Designing a minibinder against an Enterococcus helix-turn-helix protein

Let's begin with F105. It belongs to the target, a helix-turn-helix domain-containing protein from Enterococcus, and it sits on a helix with its aromatic ring available to a partner. Around it lies a largely greasy surface: F5, F6, M98, V101, L102 and F104, with I142 on a nearby loop. Polar and charged neighbors such as K85, Q106 and K108 lie among and around them.

Here is the target sequence: MNYEFFLSKEDYRSYSLLKYLEASSNLSESISDIQEKLSLSTFLLKKTIDKLKHDLQMFDLEKNFRLTVNELMICLEINGKSSSKALLSRYITDSLSMKMVLAFFQEKYISIENFAEQHHVSYSVAYKVLQGLKRNLKKYQIFFEKRKS

Our binder is a 93-residue minibinder, and its fourth and fifth helices do most of the touching. In the starting model, five binder residues reach target F105: F55, L59, L79, F82 and K86. Here is the starting sequence: MYKLAKALANMSEEELEKYRELFKASGEDNPEYQEKILKAIIENAPEDEDDKESFAEVLEKALTKILVSESFDFFMAVLRVFSEMKKKEEEAQ

Structure prediction before any mutation:
């Protein structure tokens, strides 16, 4: 999964839904086909639709992408030359994982305390992000060093 | 590291795809070949005269573009090269 490293499960589901609809020949798919393709329960699909609509509004993409939902189908309207990659780009740049990668290249060492304060998250959240990065990057021989304090 | 990040950040999707295919053509992880490709990217980059973007801004653009447009293997190869460049710069101090 190419993006799991940088996206929450919720962000990934939201992006996957938009991408799937974008790739469909009629920009529309039945609810059952979406659930099968994306492996989503009815509950998770409803949450994903609501999140996608919200995030399109928050990222000022609602004029490019409009969803119409009924009991049977989801339909996508695309205005202009927009791509689902615009949404993905916003999820990636907003992710704590990407922000921590960038901090590594801007500083000799990463301070978890300073990172947490700068990005308005708990020390525990920032620590989990660092541990996830270290685990996933180790198999590619990429090592980030942190300061003791 | 700035010049490489800048070249990647400003590269067209068509050019990026060409370099991605060159990375794939090796078939396997080949750091020496990958470094050669990235050096070519720097050498063929347009001369920059007036650049007001910080390294952080340029790096974010480059890494995000590669991640959304290319395979994860290409992204990781580029990230590894930047990590090696950082190490070499720190050792030289």

Everything here is computed: a model predicts each structure, and its scoring of the interface decides whether a mutation seems to help or hurt binding. Nothing has been measured. Each design is compared with the parent sequence, meaning the best one so far. As we go, try guessing each outcome before I give it.

1. The first design carries A56G, L63F and F82M. In the parent sequence, A56 on helix 4 rests on target Q106, L63 on the same helix meets target M98, and F82 on helix 5 meets target F105. The predicted verdict on the trio is improved binding, so it becomes the new parent sequence. F63 now covers target M98, V101, L102 and F105, while M82 stays on F105 and G56 only grazes Q106. The likely reason is that a larger aromatic side chain covers more of this greasy surface, though the three mutations are not separated.

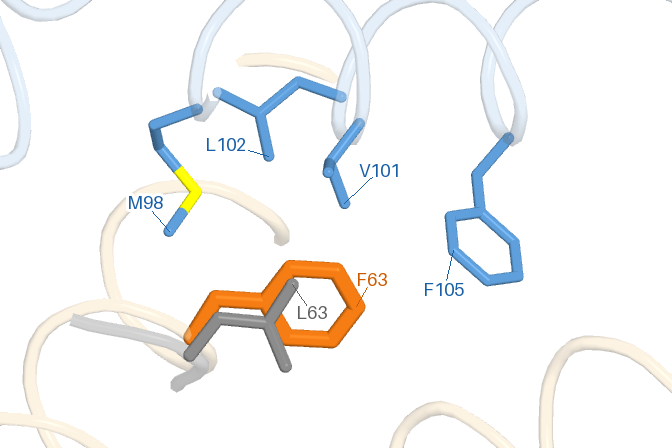
Close-up of L63F, with the old side chain in gray, the new one in orange, and target residues M98, V101, L102 and F105 in blue. In every panel, a dashed line is a polar contact in that particular model; the discussion ignores those that don't recur across predictions.

2. Next come G56S and S69D, both on helix 4. G56 lightly touches target Q106, and S69 lightly touches target K85. For the binder carrying both, association with the target is predicted to be disfavored relative to the parent sequence, which stays in place. S56 rests more firmly on Q106, and nearby E70 gains a salt bridge with target K85. But F72 lets go of target F6, and R80 loses its hydrogen bond to target Q141. Those losses may outweigh the polar gains, but the contacts don't prove it.

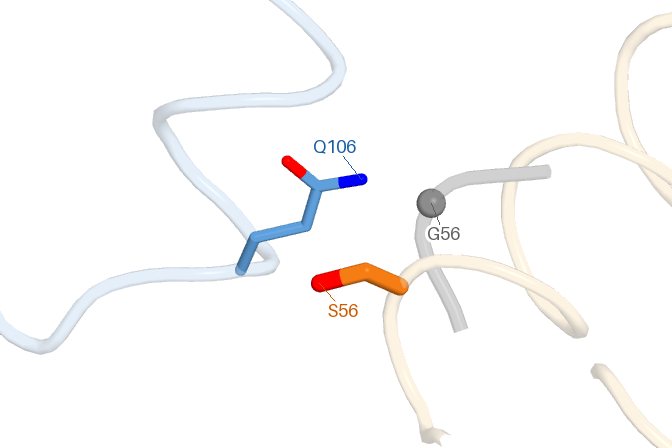
Close-up of G56S beside target residue Q106.

3. Now R80W and K86R, both on helix 5. R80 hydrogen-bonds to target Q141 and also lies against I142; K86 lies against target F104 and F105. Should this pair be adopted, the model expects the target to be held more weakly, so the parent sequence stays. W80 keeps I142 and hydrogen-bonds to the backbone of target Y140. R86 hydrogen-bonds to the backbone of F104, F105 and K108, yet it also lies against K108. Two positive charges side by side are a plausible cost.

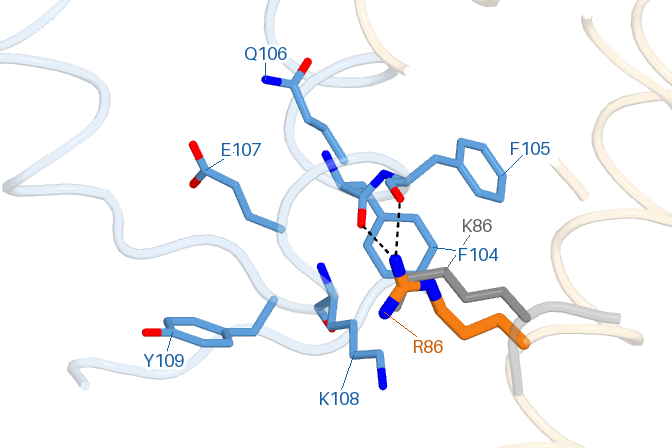
Close-up of K86R, with target residues F104, F105, Q106, E107, K108 and Y109.

4. This design combines F55M, F75S and E90N. F55, on helix 4, covers target F105 and Q106; F75, on helix 5, covers target F6 and M98; E90, near the binder's end, brushes target K108. In comparison to the parent sequence, the binder shows a predicted loss of affinity, and we don't carry it forward. M55 only skims Q106. S75 hydrogen-bonds to target Y3 but leaves F6 and M98, while N90 settles on K108 and makes a backbone hydrogen bond to it. Losing two aromatic rings from a greasy surface is the likely problem.

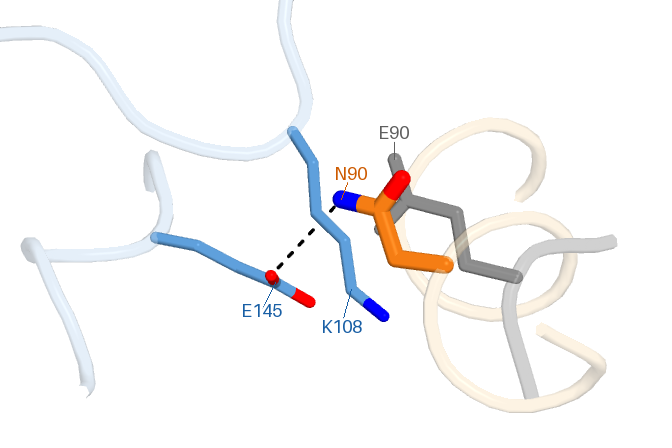
Close-up of E90N, with target residues K108 and E145.

5. Here we have L67V, L79M and K86L. L67, on helix 4, touches target Y3, F6 and I92. On helix 5, L79 meets target V101, F105 and I142, and K86 meets F104 and F105. Applied together, these mutations are predicted to be detrimental to binding the target, and the parent sequence stands. V67 keeps only I92. M79 trades F105 for target L137, and L86 holds both phenylalanines and adds K108. The shorter valine probably covers too little surface, though its share of the loss can't be isolated.

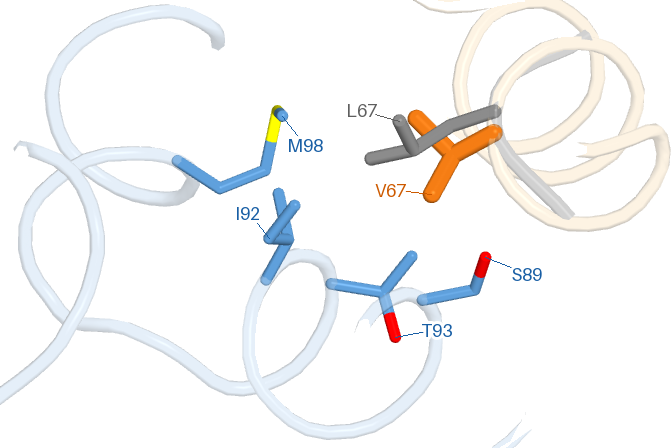
Close-up of L67V, with the old binder laid onto the new pose and target residues S89, I92, T93 and M98 shown.

6. Two neighbors on helix 4 change together: F55P and G56A. F55 covers target F105 and Q106, and G56 lightly touches Q106. The variant's affinity for the target is predicted to have decreased, so the parent sequence remains. P55 has no lasting contact with the target, while A56 sits more firmly on Q106. The simplest inference is that proline can't replace the aromatic surface that phenylalanine offers F105.

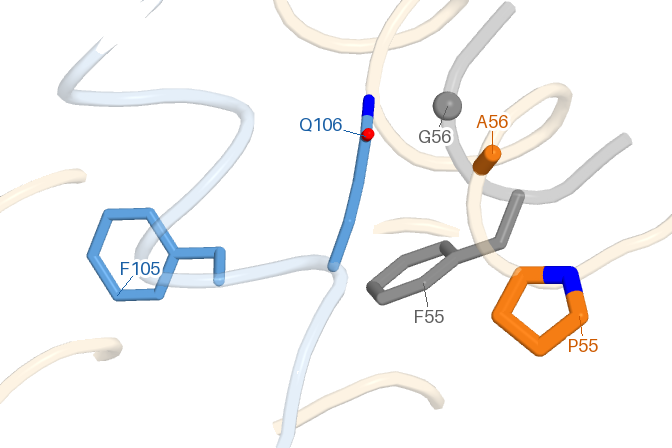
Close-up of F55P and G56A, with target residues F105 and Q106.

7. V68A and S83A come next. V68, on helix 4, lies against target K85, L88 and S89. S83, on helix 5, makes only light contact with target F104, F105 and the loop at 142 to 144. The predicted verdict on V68A with S83A is improved binding, and we carry both forward. A68 keeps just a light touch on S89, A83 settles against F105, and F72 moves from N2, F5 and F6 to K85, L88 and S89. Swapping a polar serine for a nonpolar alanine beside F105 may help, but the two mutations arrive together.

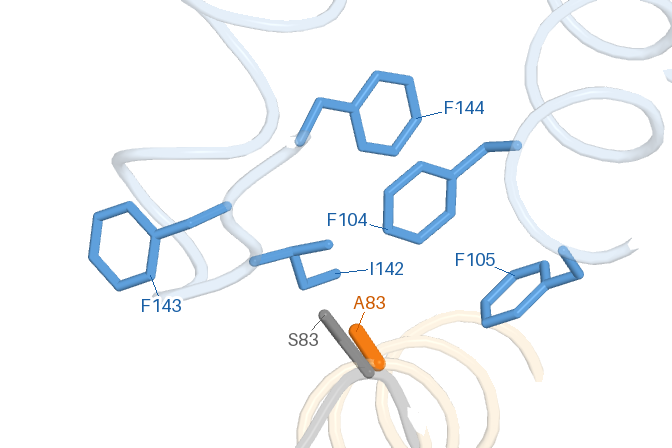
Close-up of S83A, with target residues F104, F105, I142, F143 and F144.

8. Now F55E and E70Q. F55 still covers target F105 and Q106, and E70, on the loop between helices 4 and 5, lies against target K85 and A86. For the binder carrying both, association is predicted to be disfavored relative to the parent sequence, which we keep. E55 has no lasting contact with the target, whereas Q70 stays on K85 and A86. A negative charge is poorly suited to F105's greasy ring, so F55E is the likelier culprit.

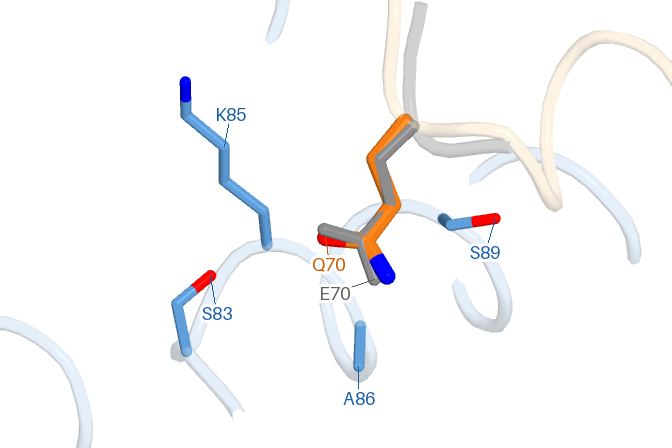
Close-up of E70Q, with target residues S83, K85, A86 and S89.

9. This design carries K39N, E70G and F75Q. K39, on helix 3, has no lasting contact with the target; E70 lies against target K85 and A86; F75 covers target M98. Should the trio be adopted, the target is predicted to be held much more weakly, so the parent sequence stays. N39 remains uninvolved, and G70 has only a backbone hydrogen bond to K85. Q75 finds no steady partner. A polar side chain is a poor match for M98, which probably contributes to the large loss.

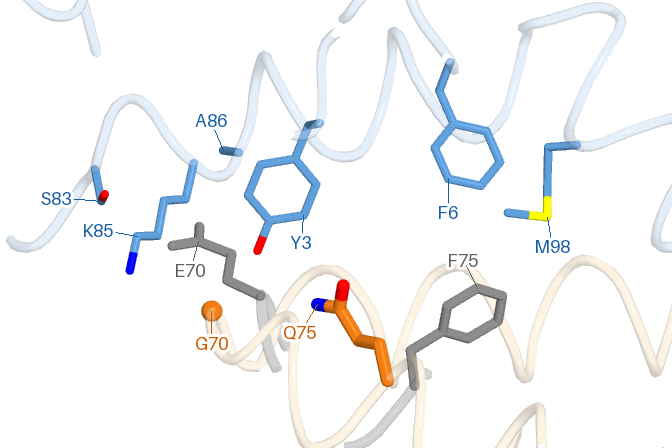
Close-up of E70G and F75Q, with target residues Y3, F6, S83, K85, A86 and M98.

10. Here are I41V, D51N and E70Q. I41, on helix 3, and D51, on a loop, don't contact the target, while E70 lies against target K85 and A86. In comparison to the parent sequence, the binder shows a predicted gain in affinity, and it becomes the new parent. V41 and N51 still don't contact the target. Q70 makes a backbone hydrogen bond to K85, F72 regains F6, and A83 reaches target F144. Other contacts disappear, so the balance doesn't clearly explain the gain or show which mutation matters.

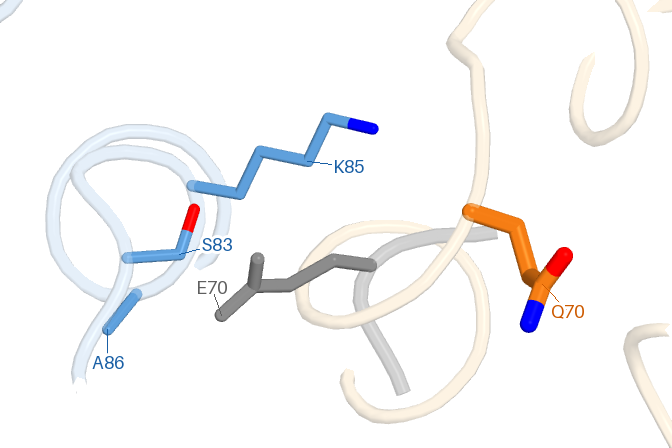
Close-up of E70Q, with target residues S83, K85 and A86.

11. The next design combines G56T, S71Y and R80Q. G56 skims target Q106, S71 on the loop skims target K85, and R80 lies against target Q141 and I142. Applied to this binder, the set is predicted to be detrimental to binding the target, and it goes no further. T56 hydrogen-bonds to Q106, but Y71 loses its target contact. Q80 hydrogen-bonds to the backbone of target Y140 and keeps I142, though not Q141. With polar contacts both won and lost, the interface offers no clear reason.

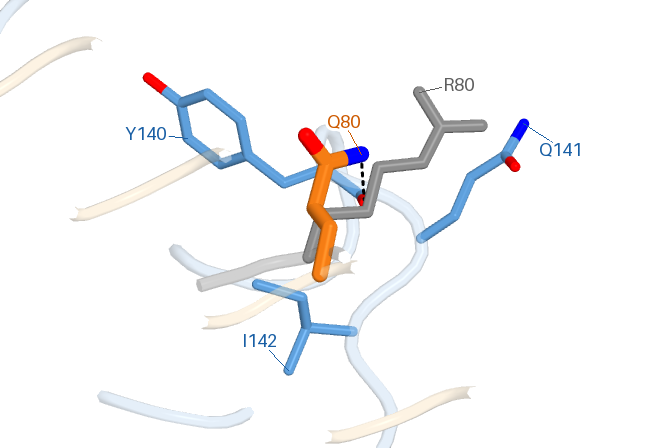
Close-up of R80Q, with target residues Y140, Q141 and I142.

12. All three mutations here are on helix 5: F75W, R80L and K86E. F75 covers target M98, R80 lies against target Q141 and I142, and K86 touches F104 and F105 while hydrogen-bonding to the backbone of F104 and E107. This variant's affinity for the target is predicted to have decreased sharply, so the parent sequence stays. The model can't place the binder with confidence, which leaves no new contacts to interpret. Reversing the charge at 86 may contribute, but that is only a guess.

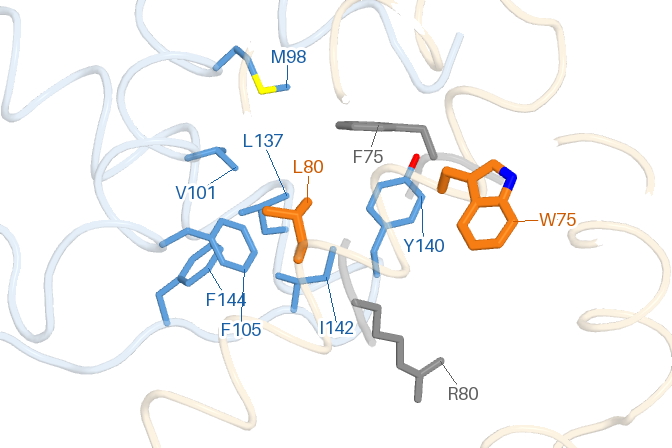
Close-up of F75W and R80L, laid onto the earlier design's pose, with target residues M98, V101, F105, L137, Y140, I142 and F144.

13. Now A68W, M76F and K86G. A68 lightly touches target K85, A86 and S89; M76, on helix 5, lies against target Y140; K86 holds F104, F105 and the nearby backbone. The predicted verdict is reduced binding, and we return to the parent sequence. W68 lies against target R90 and hydrogen-bonds to T93. F76 gains a broad set of partners, including target Y3, F5, F6 and L137. G86 has no side chain to replace lysine's contacts, a likely cost despite those gains.

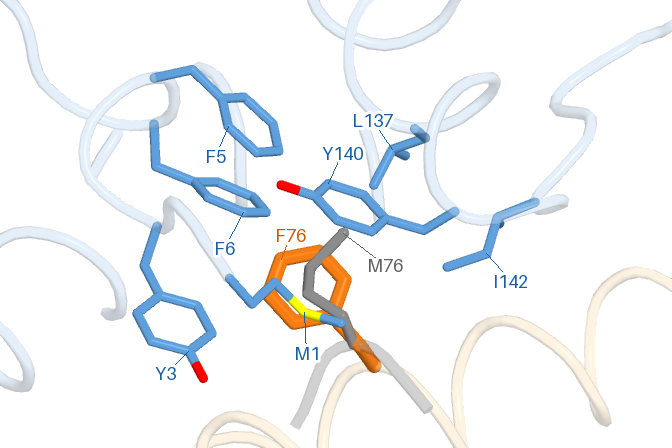
Close-up of M76F, with target residues M1, Y3, F5, F6, L137, Y140 and I142.

14. This one has G56Q, Q70E and K86D. G56 grazes target Q106, Q70 makes a backbone hydrogen bond to target K85, and K86 holds F104, F105 and the backbone of F104 and E107. For the binder carrying all three, association is predicted to be disfavored relative to the parent sequence, which remains. Q56 rests on Q106, and E70 returns to K85 and A86. D86 keeps F105 and forms a salt bridge with target K146, but loses the backbone hydrogen bonds. That trade is probably unfavorable.

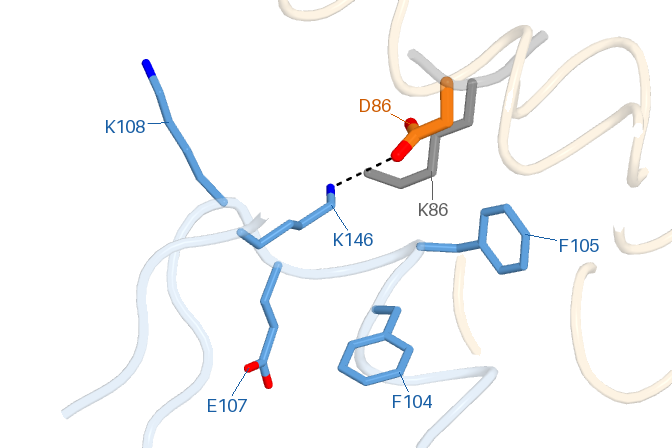
Close-up of K86D, with target residues F104, F105, E107, K108 and K146.

15. Helix 5 changes again, with M76A, K86L and E90K. M76 lies against target Y140, K86 holds F104, F105 and the nearby backbone, and E90 lies against target K108. Should these be adopted, the target is predicted to be held more weakly, and the parent sequence stays. The whole binder shifts. A76 now meets target M1 and Y3, L86 meets F104 and K108, and K90 forms a salt bridge with target E145. Leucine can't make lysine's side-chain hydrogen bonds, a plausible cost, but the shift blurs any single cause.

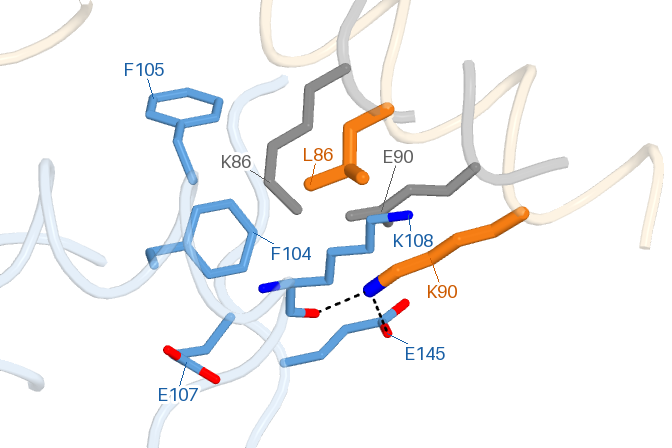
Close-up of K86L and E90K, with target residues F104, F105, E107, K108 and E145.

16. Here we test F63I, L67F and K86R. F63 covers target M98, L102 and F105; L67 lies against target S89 and I92; K86 makes its usual contacts with F104, F105 and the nearby backbone. In comparison to the parent sequence, the binder shows a large predicted loss of affinity, so we set it aside. I63 keeps only L102, while F67 reaches I92, T93 and M98. R86 hydrogen-bonds to the backbone of F104 and K108 but leaves F105. Losing the aromatic ring at 63 is a likely contributor, not a proven one.

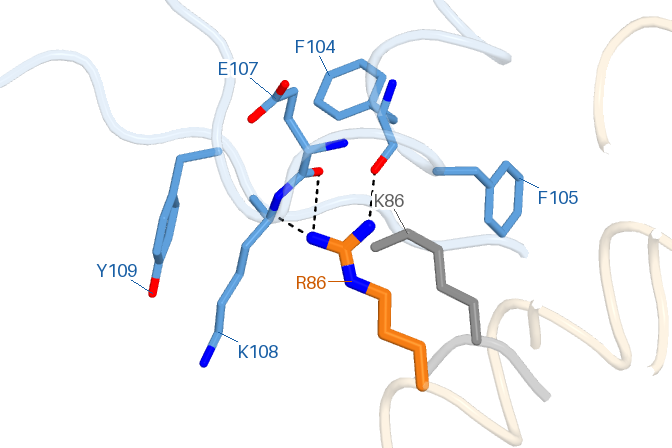
Close-up of K86R, with target residues F104, F105, E107, K108 and Y109.

17. The last design pairs F55L with E90R. F55 covers target F105 and Q106, and E90 lies against target K108. Applied to this binder, the pair is predicted to be neutral for binding the target, so the parent sequence is kept. L55 holds Q106 but not F105. R90 touches K108, Y109 and E145, with a salt bridge to E145. That opposite-charge pairing may offset what is lost at 55, though the two effects can't be separated.

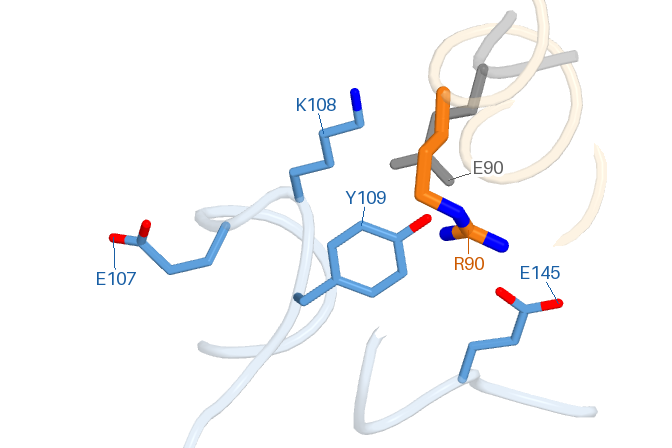
Close-up of E90R, with target residues E107, K108, Y109 and E145.

The overall best is therefore design 10, which is predicted to bind far better than the start, with a confidently modeled interface. It combines I41V, D51N, A56G, L63F, V68A, E70Q, F82M and S83A. Here is its sequence: MYKLAKALANMSEEELEKYRELFKASGEDNPEYQEKILKAVIENAPEDEDNKESFGEVLEKAFTKILASQSFDFFMAVLRVMAEMKKKEEEAQ

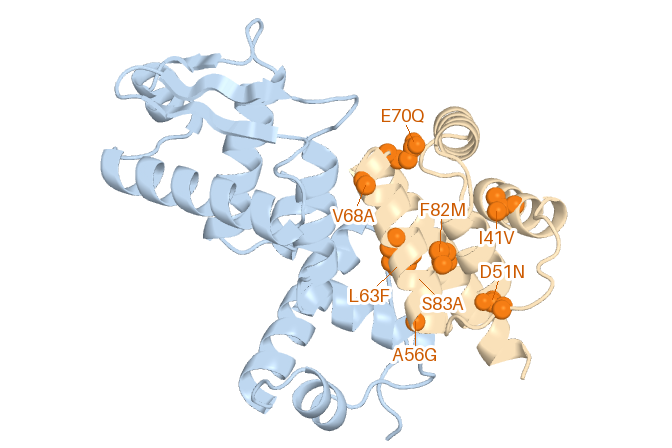
The whole final complex, with the target in pale blue, the binder in pale orange, and the side chains that differ from the start as orange spheres.

So what does this target want from a binder? The predictions favor a greasy core on helices 4 and 5. At 63, they favor phenylalanine, which spans M98, L102 and F105. Position 75 also appears to want its phenylalanine: designs with serine, glutamine or tryptophan there all fare worse. At 55, a greasy side chain seems to suit F105 and Q106. Leucine is tolerated alongside E90R, while the designs with methionine, proline or glutamate lose ground. Leucine is the safer choice at 67, since the designs with valine or phenylalanine both fall back.

Around that core, the predictions favor keeping K86, which combines greasy contact with hydrogen bonds to the target's backbone. Every design that replaces it scores worse, even with arginine, though always alongside other mutations. R80 follows the same pattern. Small residues look suitable at 56, 68 and 83. At 56, added contact with Q106 never comes with a predicted gain. At 70, glutamine is part of the best design, but also of one that fails.

Above all, avoid putting polar or charged groups against F105 and M98, and don't judge a mutation by its number of new contacts. Most of these mutations were tested in company, so the lessons about single positions remain inferences.